User: How does this 66-residue minibinder sit on its target, a putative pre-16S rRNA nuclease from Bacillota?

Starting design: SEDLKVLLMLVTWVLREQGRSDATIREYHDFIRRNARGNRIDVAAVQRKFGNPRVIMLVRIVLPSQ

Target: MSYIGIDFGDKRIGIAKSDGHIATIVTTIEVTGIKDAVKKTADIIKEHNAKTVVIGIPKNMDSTEGYRSKRTREFGKLLEEETGITPVYFDERLTTSQAYVYMNETDFRSKKRKGVIDALSAKIILQDYLDFQKNKANQ

This is the structural model for those sequences.
């Protein structure tokens, strides 16, 4: 089974892949608007023959959804239209690893550093989704 | 691998923030490259060689241990 993990952003999108066991980084793509984001991401999904698409959803700590979350769902809806694959939205708060907290709270703020962080975020999101699925199946 | 490239960039940024020289950064890079195999790394070897907690955290984040 082939998986694609996505860390959506307005300017950059982090992409990871997996065969169902270990998530690895594919790339970070730079985008100029939501239509460009959907096209470039759909191309990567098709290139990897992905059957499952996982998109991280950045909810507020009080479970409300802000601007970023709404943009992510808009992207996911258009991506579904383009690819025929209904994305799984994975709540980033379920990612409790110190790695994810460290990335979001660090001084890695330059544009170049943010692209690297986006790719790593996609990997972590996908890996945690896969681990979550394994734990659920073992219940 | 793309994961190793990301790790090396993050390690560079941490070491520069710590004020380390370019020579030291190259030493970390070379050791990490030598000890990374198939997207996995001997974390204990990196820890024994350098003893740098922030770098070890990055290694564990990016590459699974052997």
């Amino acid at each position: 089974m082939s998986y694609i993990g996505i860390d959506f952003g307005d300017k950059r999108i982090g992409i990871a892949k997996s065969d169902g066991h270990i998530a690895t980084i594919v790339t970070t793509i730079e985008v100029t608007g939501i239509k460009d984001a959907v096209k470039k991401t759909a191309d990567i999904i098709k290139e990897h023959n992905a059957k499952t698409v996982v998109i991280g959803i950045p909810k507020n700590m009080d479970s409300t959804e802000g601007y970023r979350s709404k943009r992510t769902r808009e992207f996911g809806k258009l991506l579904e239209e383009e690819t025929g694959i209904t994305p799984v939205y994975f709540d980033e708060r379920l990612t409790t690893s110190q790695a994810y907290v460290y990335m979001n709270e660090t001084d890695f703020r330059s544009k170049k550093r943010k692209g690297v962080i986006d790719a790593l975020s996609a990997k972590i999101i996908l890996q945690d989704y896969l681990d979550f699925q394994k734990n659920k199946a073992n219940q | 691998s793309e994961d190793l490239k990301v790790l090396l960039m993050l390690v560079t940024w941490v070491l520069r923030e710590q004020g380390r020289s370019d020579a030291t950064i190259r030493e970390y890079h070379d050791f990490i490259r030598r000890n990374a195999r198939g997207n996995r790394i001997d974390v204990a070897a990196v820890q024994r060689k350098f003893g740098n907690p922030r770098v070890i955290m990055l290694v564990r984040i990016v590459l699974p241990s052997q």

Expert: It uses two helices. On helix 1, E2, V6, M9, L10, W13 and V14 cover target I25, F108, K112, R113 and V116, while D3 hydrogen-bonds to the I25 backbone and forms a salt bridge with target K123. On helix 4, M57, L58, I61 and V62 lie against target A99, Y102 and L120. All structures and binding effects here are computed, and none has been tested by experiment.

User: What do W13E, E17H and I61F do in the first round?

Expert: They score below the start, with no reliable placement. Glutamate removes the binder's ring from target R113 and V116, and phenylalanine may crowd target A99 and L120. Binder E17 has no steady contact to lose.

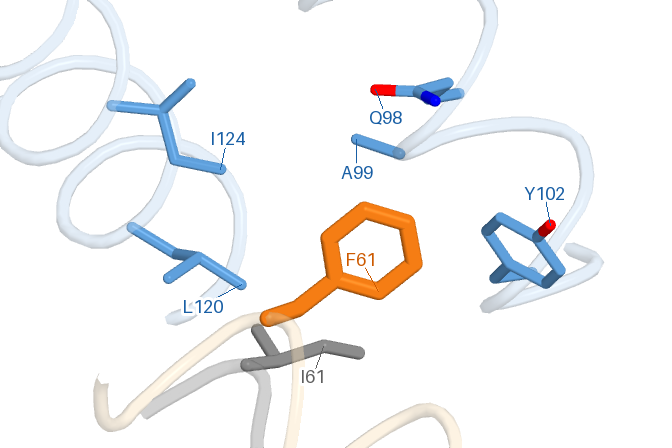
I61F near target A99, Y102 and L120, with the old side chain gray, the new one orange and target residues blue. Each close-up shows one of several predicted models, with close polar atoms joined by dashes; some don't hold up in repeat predictions, and the text doesn't count them.

User: And R16E, E17D and I61T?

Expert: This is a predicted gain, and it becomes the best design so far. On helix 1, previously unengaged positions now reach target R113: D17 forms a salt bridge and E16 grazes it. The smaller T61 keeps target A99 and trades Y102 and L120 for I124, while binder R54 and M57 gain contacts. Better charge matching may help, but no change is isolated.

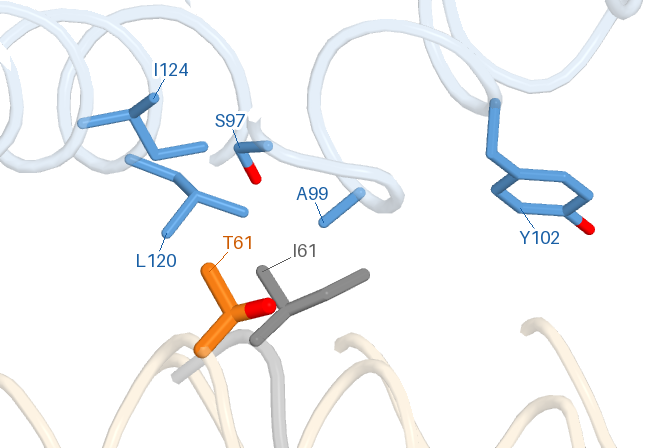
I61T beside target A99, Y102, L120 and I124.

User: From there, what about E2L, W13Y and M57T?

Expert: The variant ranks far lower and has no dependable pose. Binder E2 normally touches target I25, W13 spans F108, R113 and V116, and M57 reaches Q98, A99 and Y102. Shrinking the latter two may weaken both helices' hold.

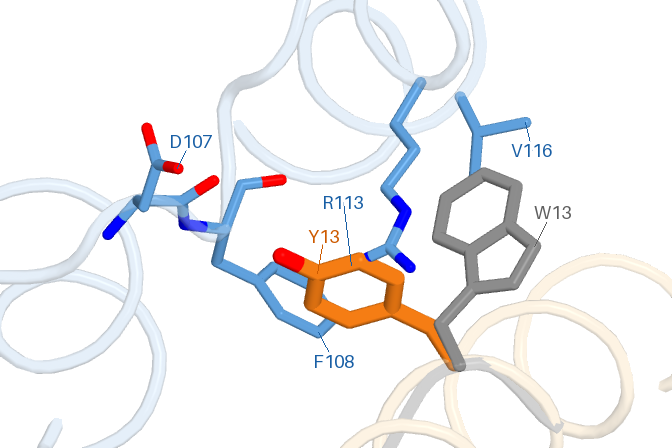
W13Y overlaid on the earlier pose, near target F108, R113 and V116.

User: How do D3H, V6N and V62K fare?

Expert: They bring a large predicted loss, leaving the placement uncertain. Histidine gives up the charge that pairs with target K123, and asparagine puts a polar group against nonpolar I25 and V116. Lysine adds a possibly repulsive charge where the binder's backbone bonds to K123.

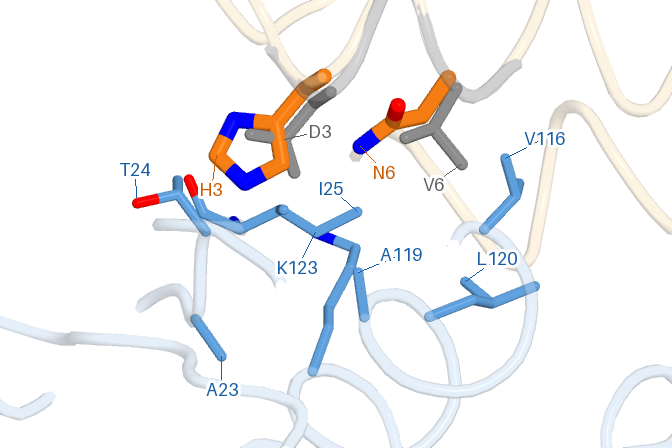
D3H and V6N on the earlier pose, with target I25, V116 and K123.

User: What about M9G, R54G and M57Y?

Expert: That scores far below the best design so far, without a settled pose. The glycines remove side chains touching target V116 and Y102 and may loosen both helices. Rigid tyrosine may also fit target Q98, A99 and Y102 less well than flexible methionine.

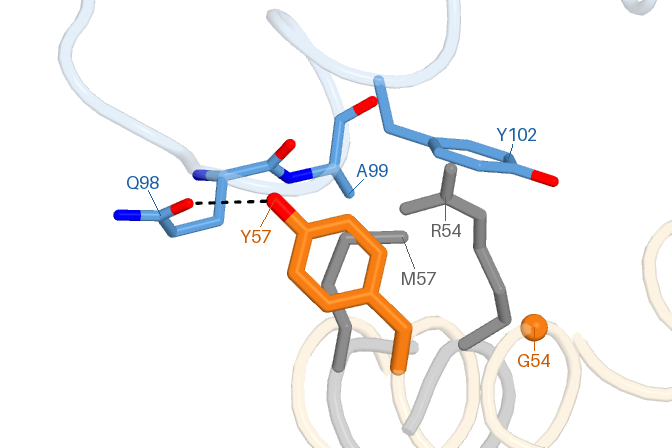
M57Y and R54G near target Q98, A99 and Y102.

User: And E2D, V14E and L58V?

Expert: The set is computed to be unfavorable. Binder D2 keeps target I25 and V58 picks up Y102, but positions 13 and 14 both lose target F108, and R54 leaves Y102. A charge beside the nonpolar F108 ring is a plausible cause.

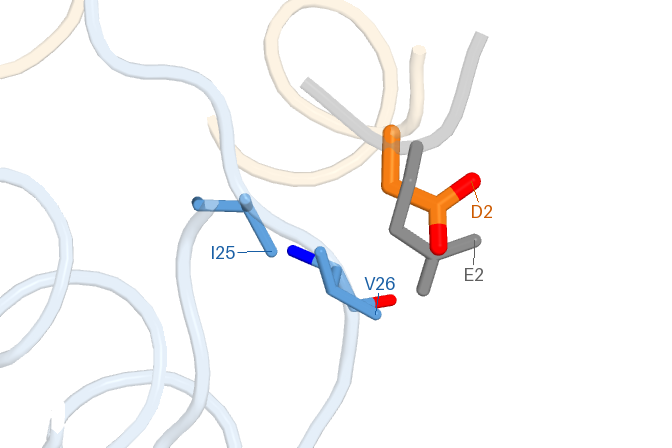
E2D beside target I25 and V26.

User: What does E2P do alone?

Expert: It ranks lower. Proline, at the start of helix 1, touches target I25 just as glutamate does, so the contacts don't explain the loss.

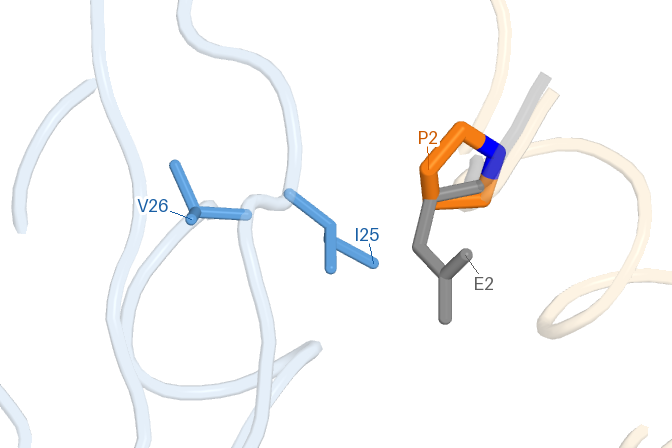
E2P beside target I25 and V26.

User: How about D3F, M9S and R54K?

Expert: They give a predicted loss, and the binder sits differently. F3 loses aspartate's bonds to target I25 and K123 and only brushes E105. S9 leaves target V116 and skims K114, while K54 exchanges target Y102 for salt bridges with D7 and D118. The new pairs apparently don't make up for the old arrangement.

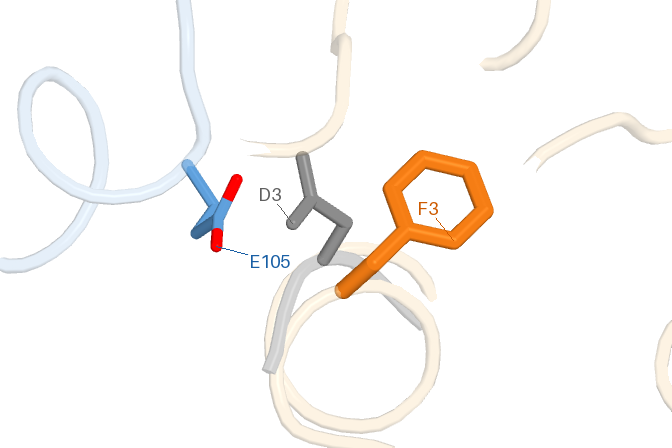
D3F near target E105, with the old binder overlaid on the new pose.

User: What happens with D3N, W13F and T61I?

Expert: The design ranks far lower and cannot be placed reliably. Asparagine resembles aspartate but cannot form a salt bridge with target K123. The ring facing target F108 also shrinks, and isoleucine returns beside A99, so the cause is unresolved.

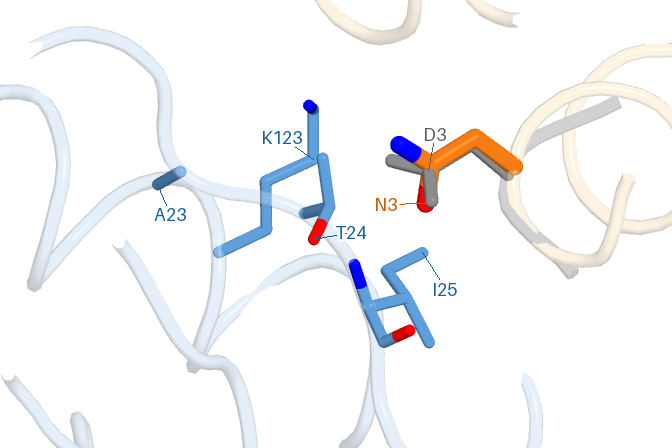
D3N on the earlier pose, with target T24, I25 and K123.

User: And M9Q, W13F and R54L?

Expert: These score above the best design so far and are all carried forward. The partners stay the same: Q9 meets target V116, F13 meets F108, R113 and V116, and L54 meets Y102. Leucine may suit the tyrosine ring better than charged arginine, though the contacts don't settle it.

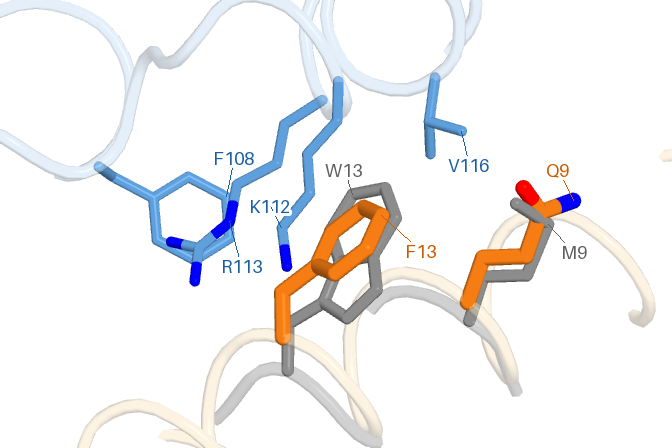
W13F and M9Q near target F108, K112, R113 and V116.

User: What do L10I, L54F and L58D do?

Expert: They are computed to be strongly unfavorable, and no clear pose emerges. Isoleucine branches nearer the backbone and may fit poorly where L10 meets target F108, V116 and L120. On helix 4, F54 adds bulk by target Y102, and D58 brings a charge near nonpolar A99.

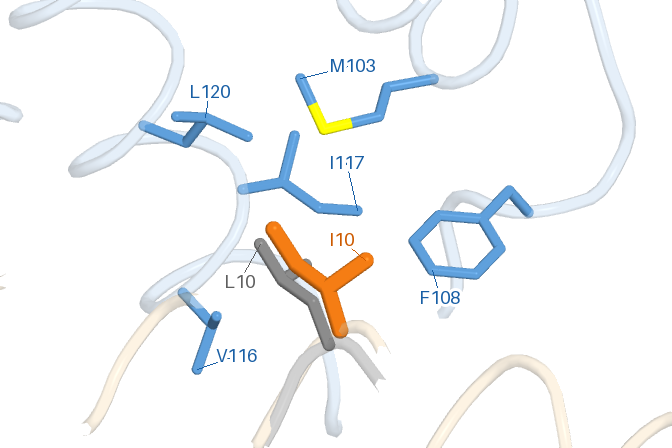
L10I on the earlier pose, among target F108, V116 and L120.

User: How does the round with D3Q, D17M and T61F go?

Expert: It is a large predicted loss, with the placement unresolved. The binder gives up the acids that pair with target K123 and R113, and a bulky ring replaces the threonine against A99 and I124. Any of these could contribute.

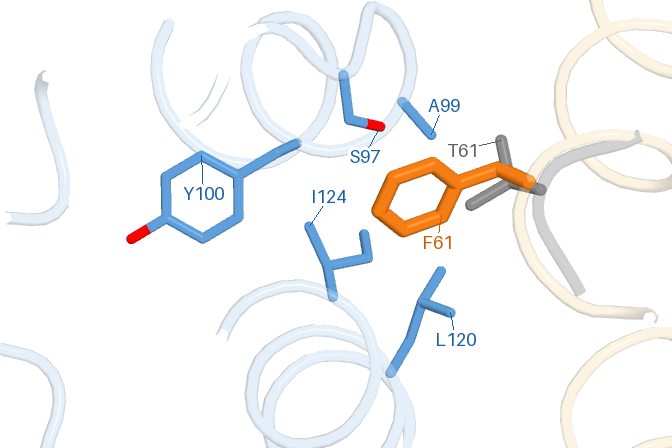
T61F on the earlier pose, near target A99, L120 and I124.

User: And F13W alone?

Expert: Restoring tryptophan ranks higher and gives the best design so far. It meets the same target F108, R113 and V116, perhaps covering them more fully with its broader ring. Binder L10 also gains target M103, while Q9 loses V116.

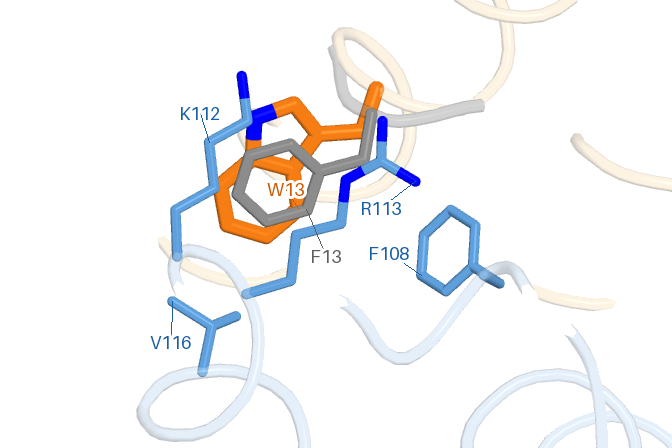
F13W against target F108, R113 and V116.

User: What about L10F?

Expert: It scores below the leucine version. Phenylalanine keeps target M103, F108 and V116 and adds I117 and L120, so lost contacts aren't the explanation. The ring may strain the fit of helix 1 despite touching more of the target.

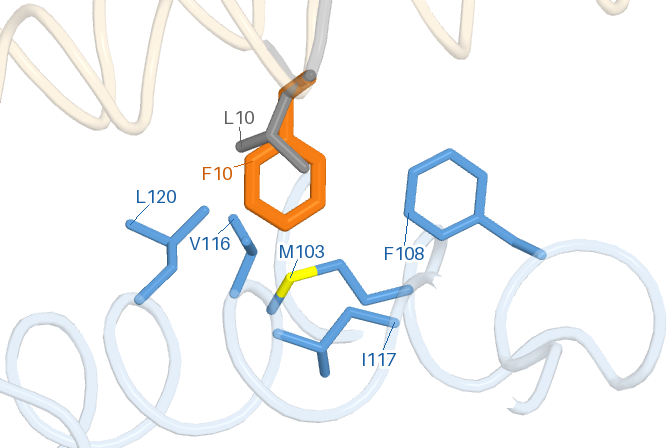
L10F among target M103, F108, V116, I117 and L120.

User: How do W13D, V14I and L54K fare?

Expert: The predicted loss is large. D13 forms a salt bridge with target R113, but binder D17 loses its own, and the ring's contacts with F108 and V116 vanish. I14 also leaves target F108, and K54 loses Y102. The binder seems to sacrifice nonpolar packing merely to move a charge pair.

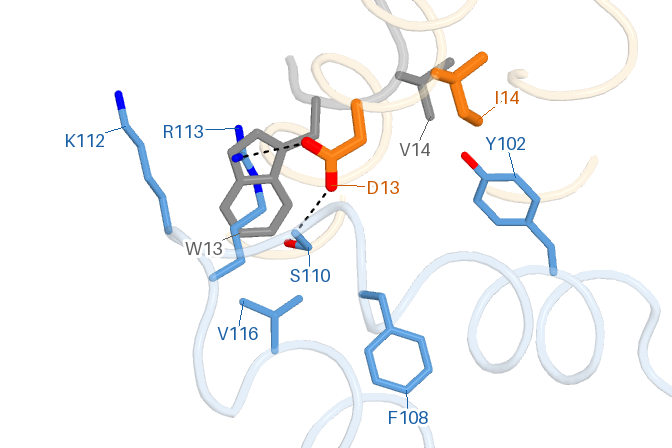
W13D and V14I near target Y102, F108, R113 and V116.

User: What does D3Y do?

Expert: This single change ranks far lower and leaves no trustworthy pose. Aspartate tucks against target T24 and I25, bonding to the strand's backbone while pairing with K123. Tyrosine is neutral and probably too large to do the same.

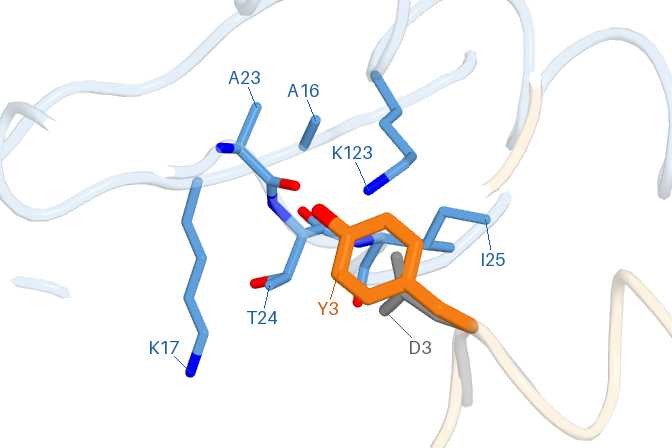
D3Y on the earlier pose, with target T24, I25 and K123.

User: And D3S, V6Y and M57L?

Expert: They score far below the best design so far, again without a reliable placement. Serine lacks the charge for target K123, tyrosine may overfill valine's space between I25 and V116, and leucine may lack methionine's reach across Q98, A99 and Y102.

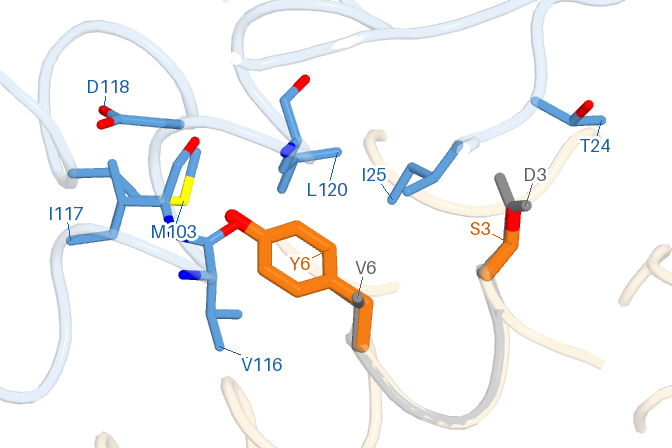
V6Y and D3S on the earlier pose, near target T24, I25 and V116.

User: Which design is best overall?

Expert: The one carrying M9Q, R16E, E17D, R54L and I61T, with W13 restored. It ranks far higher than the start, and its interface is predicted with confidence.

Final design: SEDLKVLLQLVTWVLEDQGRSDATIREYHDFIRRNARGNRIDVAAVQRKFGNPLVIMLVRTVLPSQ

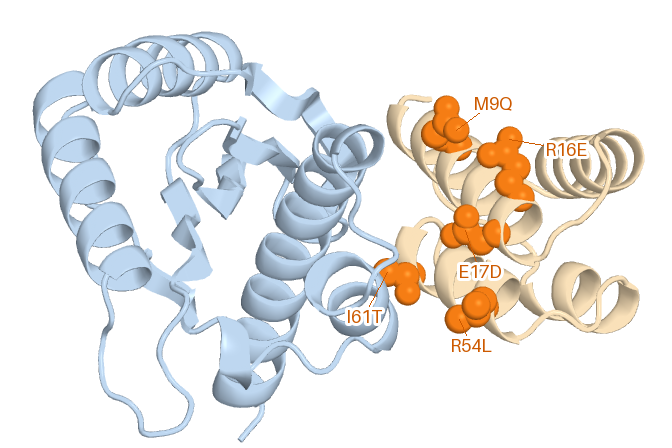
The final complex, with the target pale blue, the binder pale orange and side chains that differ from the start as orange spheres.

User: What does this target want from a binder?

Expert: The predictions favor a nonpolar face on helix 1 with an acid at each end. Binder D3 engages target K123 and the I25 backbone, and every variant replacing it ranks lower, though only D3Y does so in isolation. Binder D17 pairs with target R113. Between them, compact V6, L10 and V14 and the broad W13 ring cover target I25, M103, F108 and V116. Single changes favor tryptophan at 13 and leucine at 10 over phenylalanine, and glutamate over proline at 2.

On helix 4, the favored design sets nonpolar L54 and M57 against target Y102, a small T61 by A99 and I124, and V62 against L120 with its backbone bonded to K123. The evidence there comes from combined changes, so it is less certain. With the same caution, the predictions argue against bulky rings at binder 6 and 61, glycine at 9 and 54, and acids at 13, 14 and 58.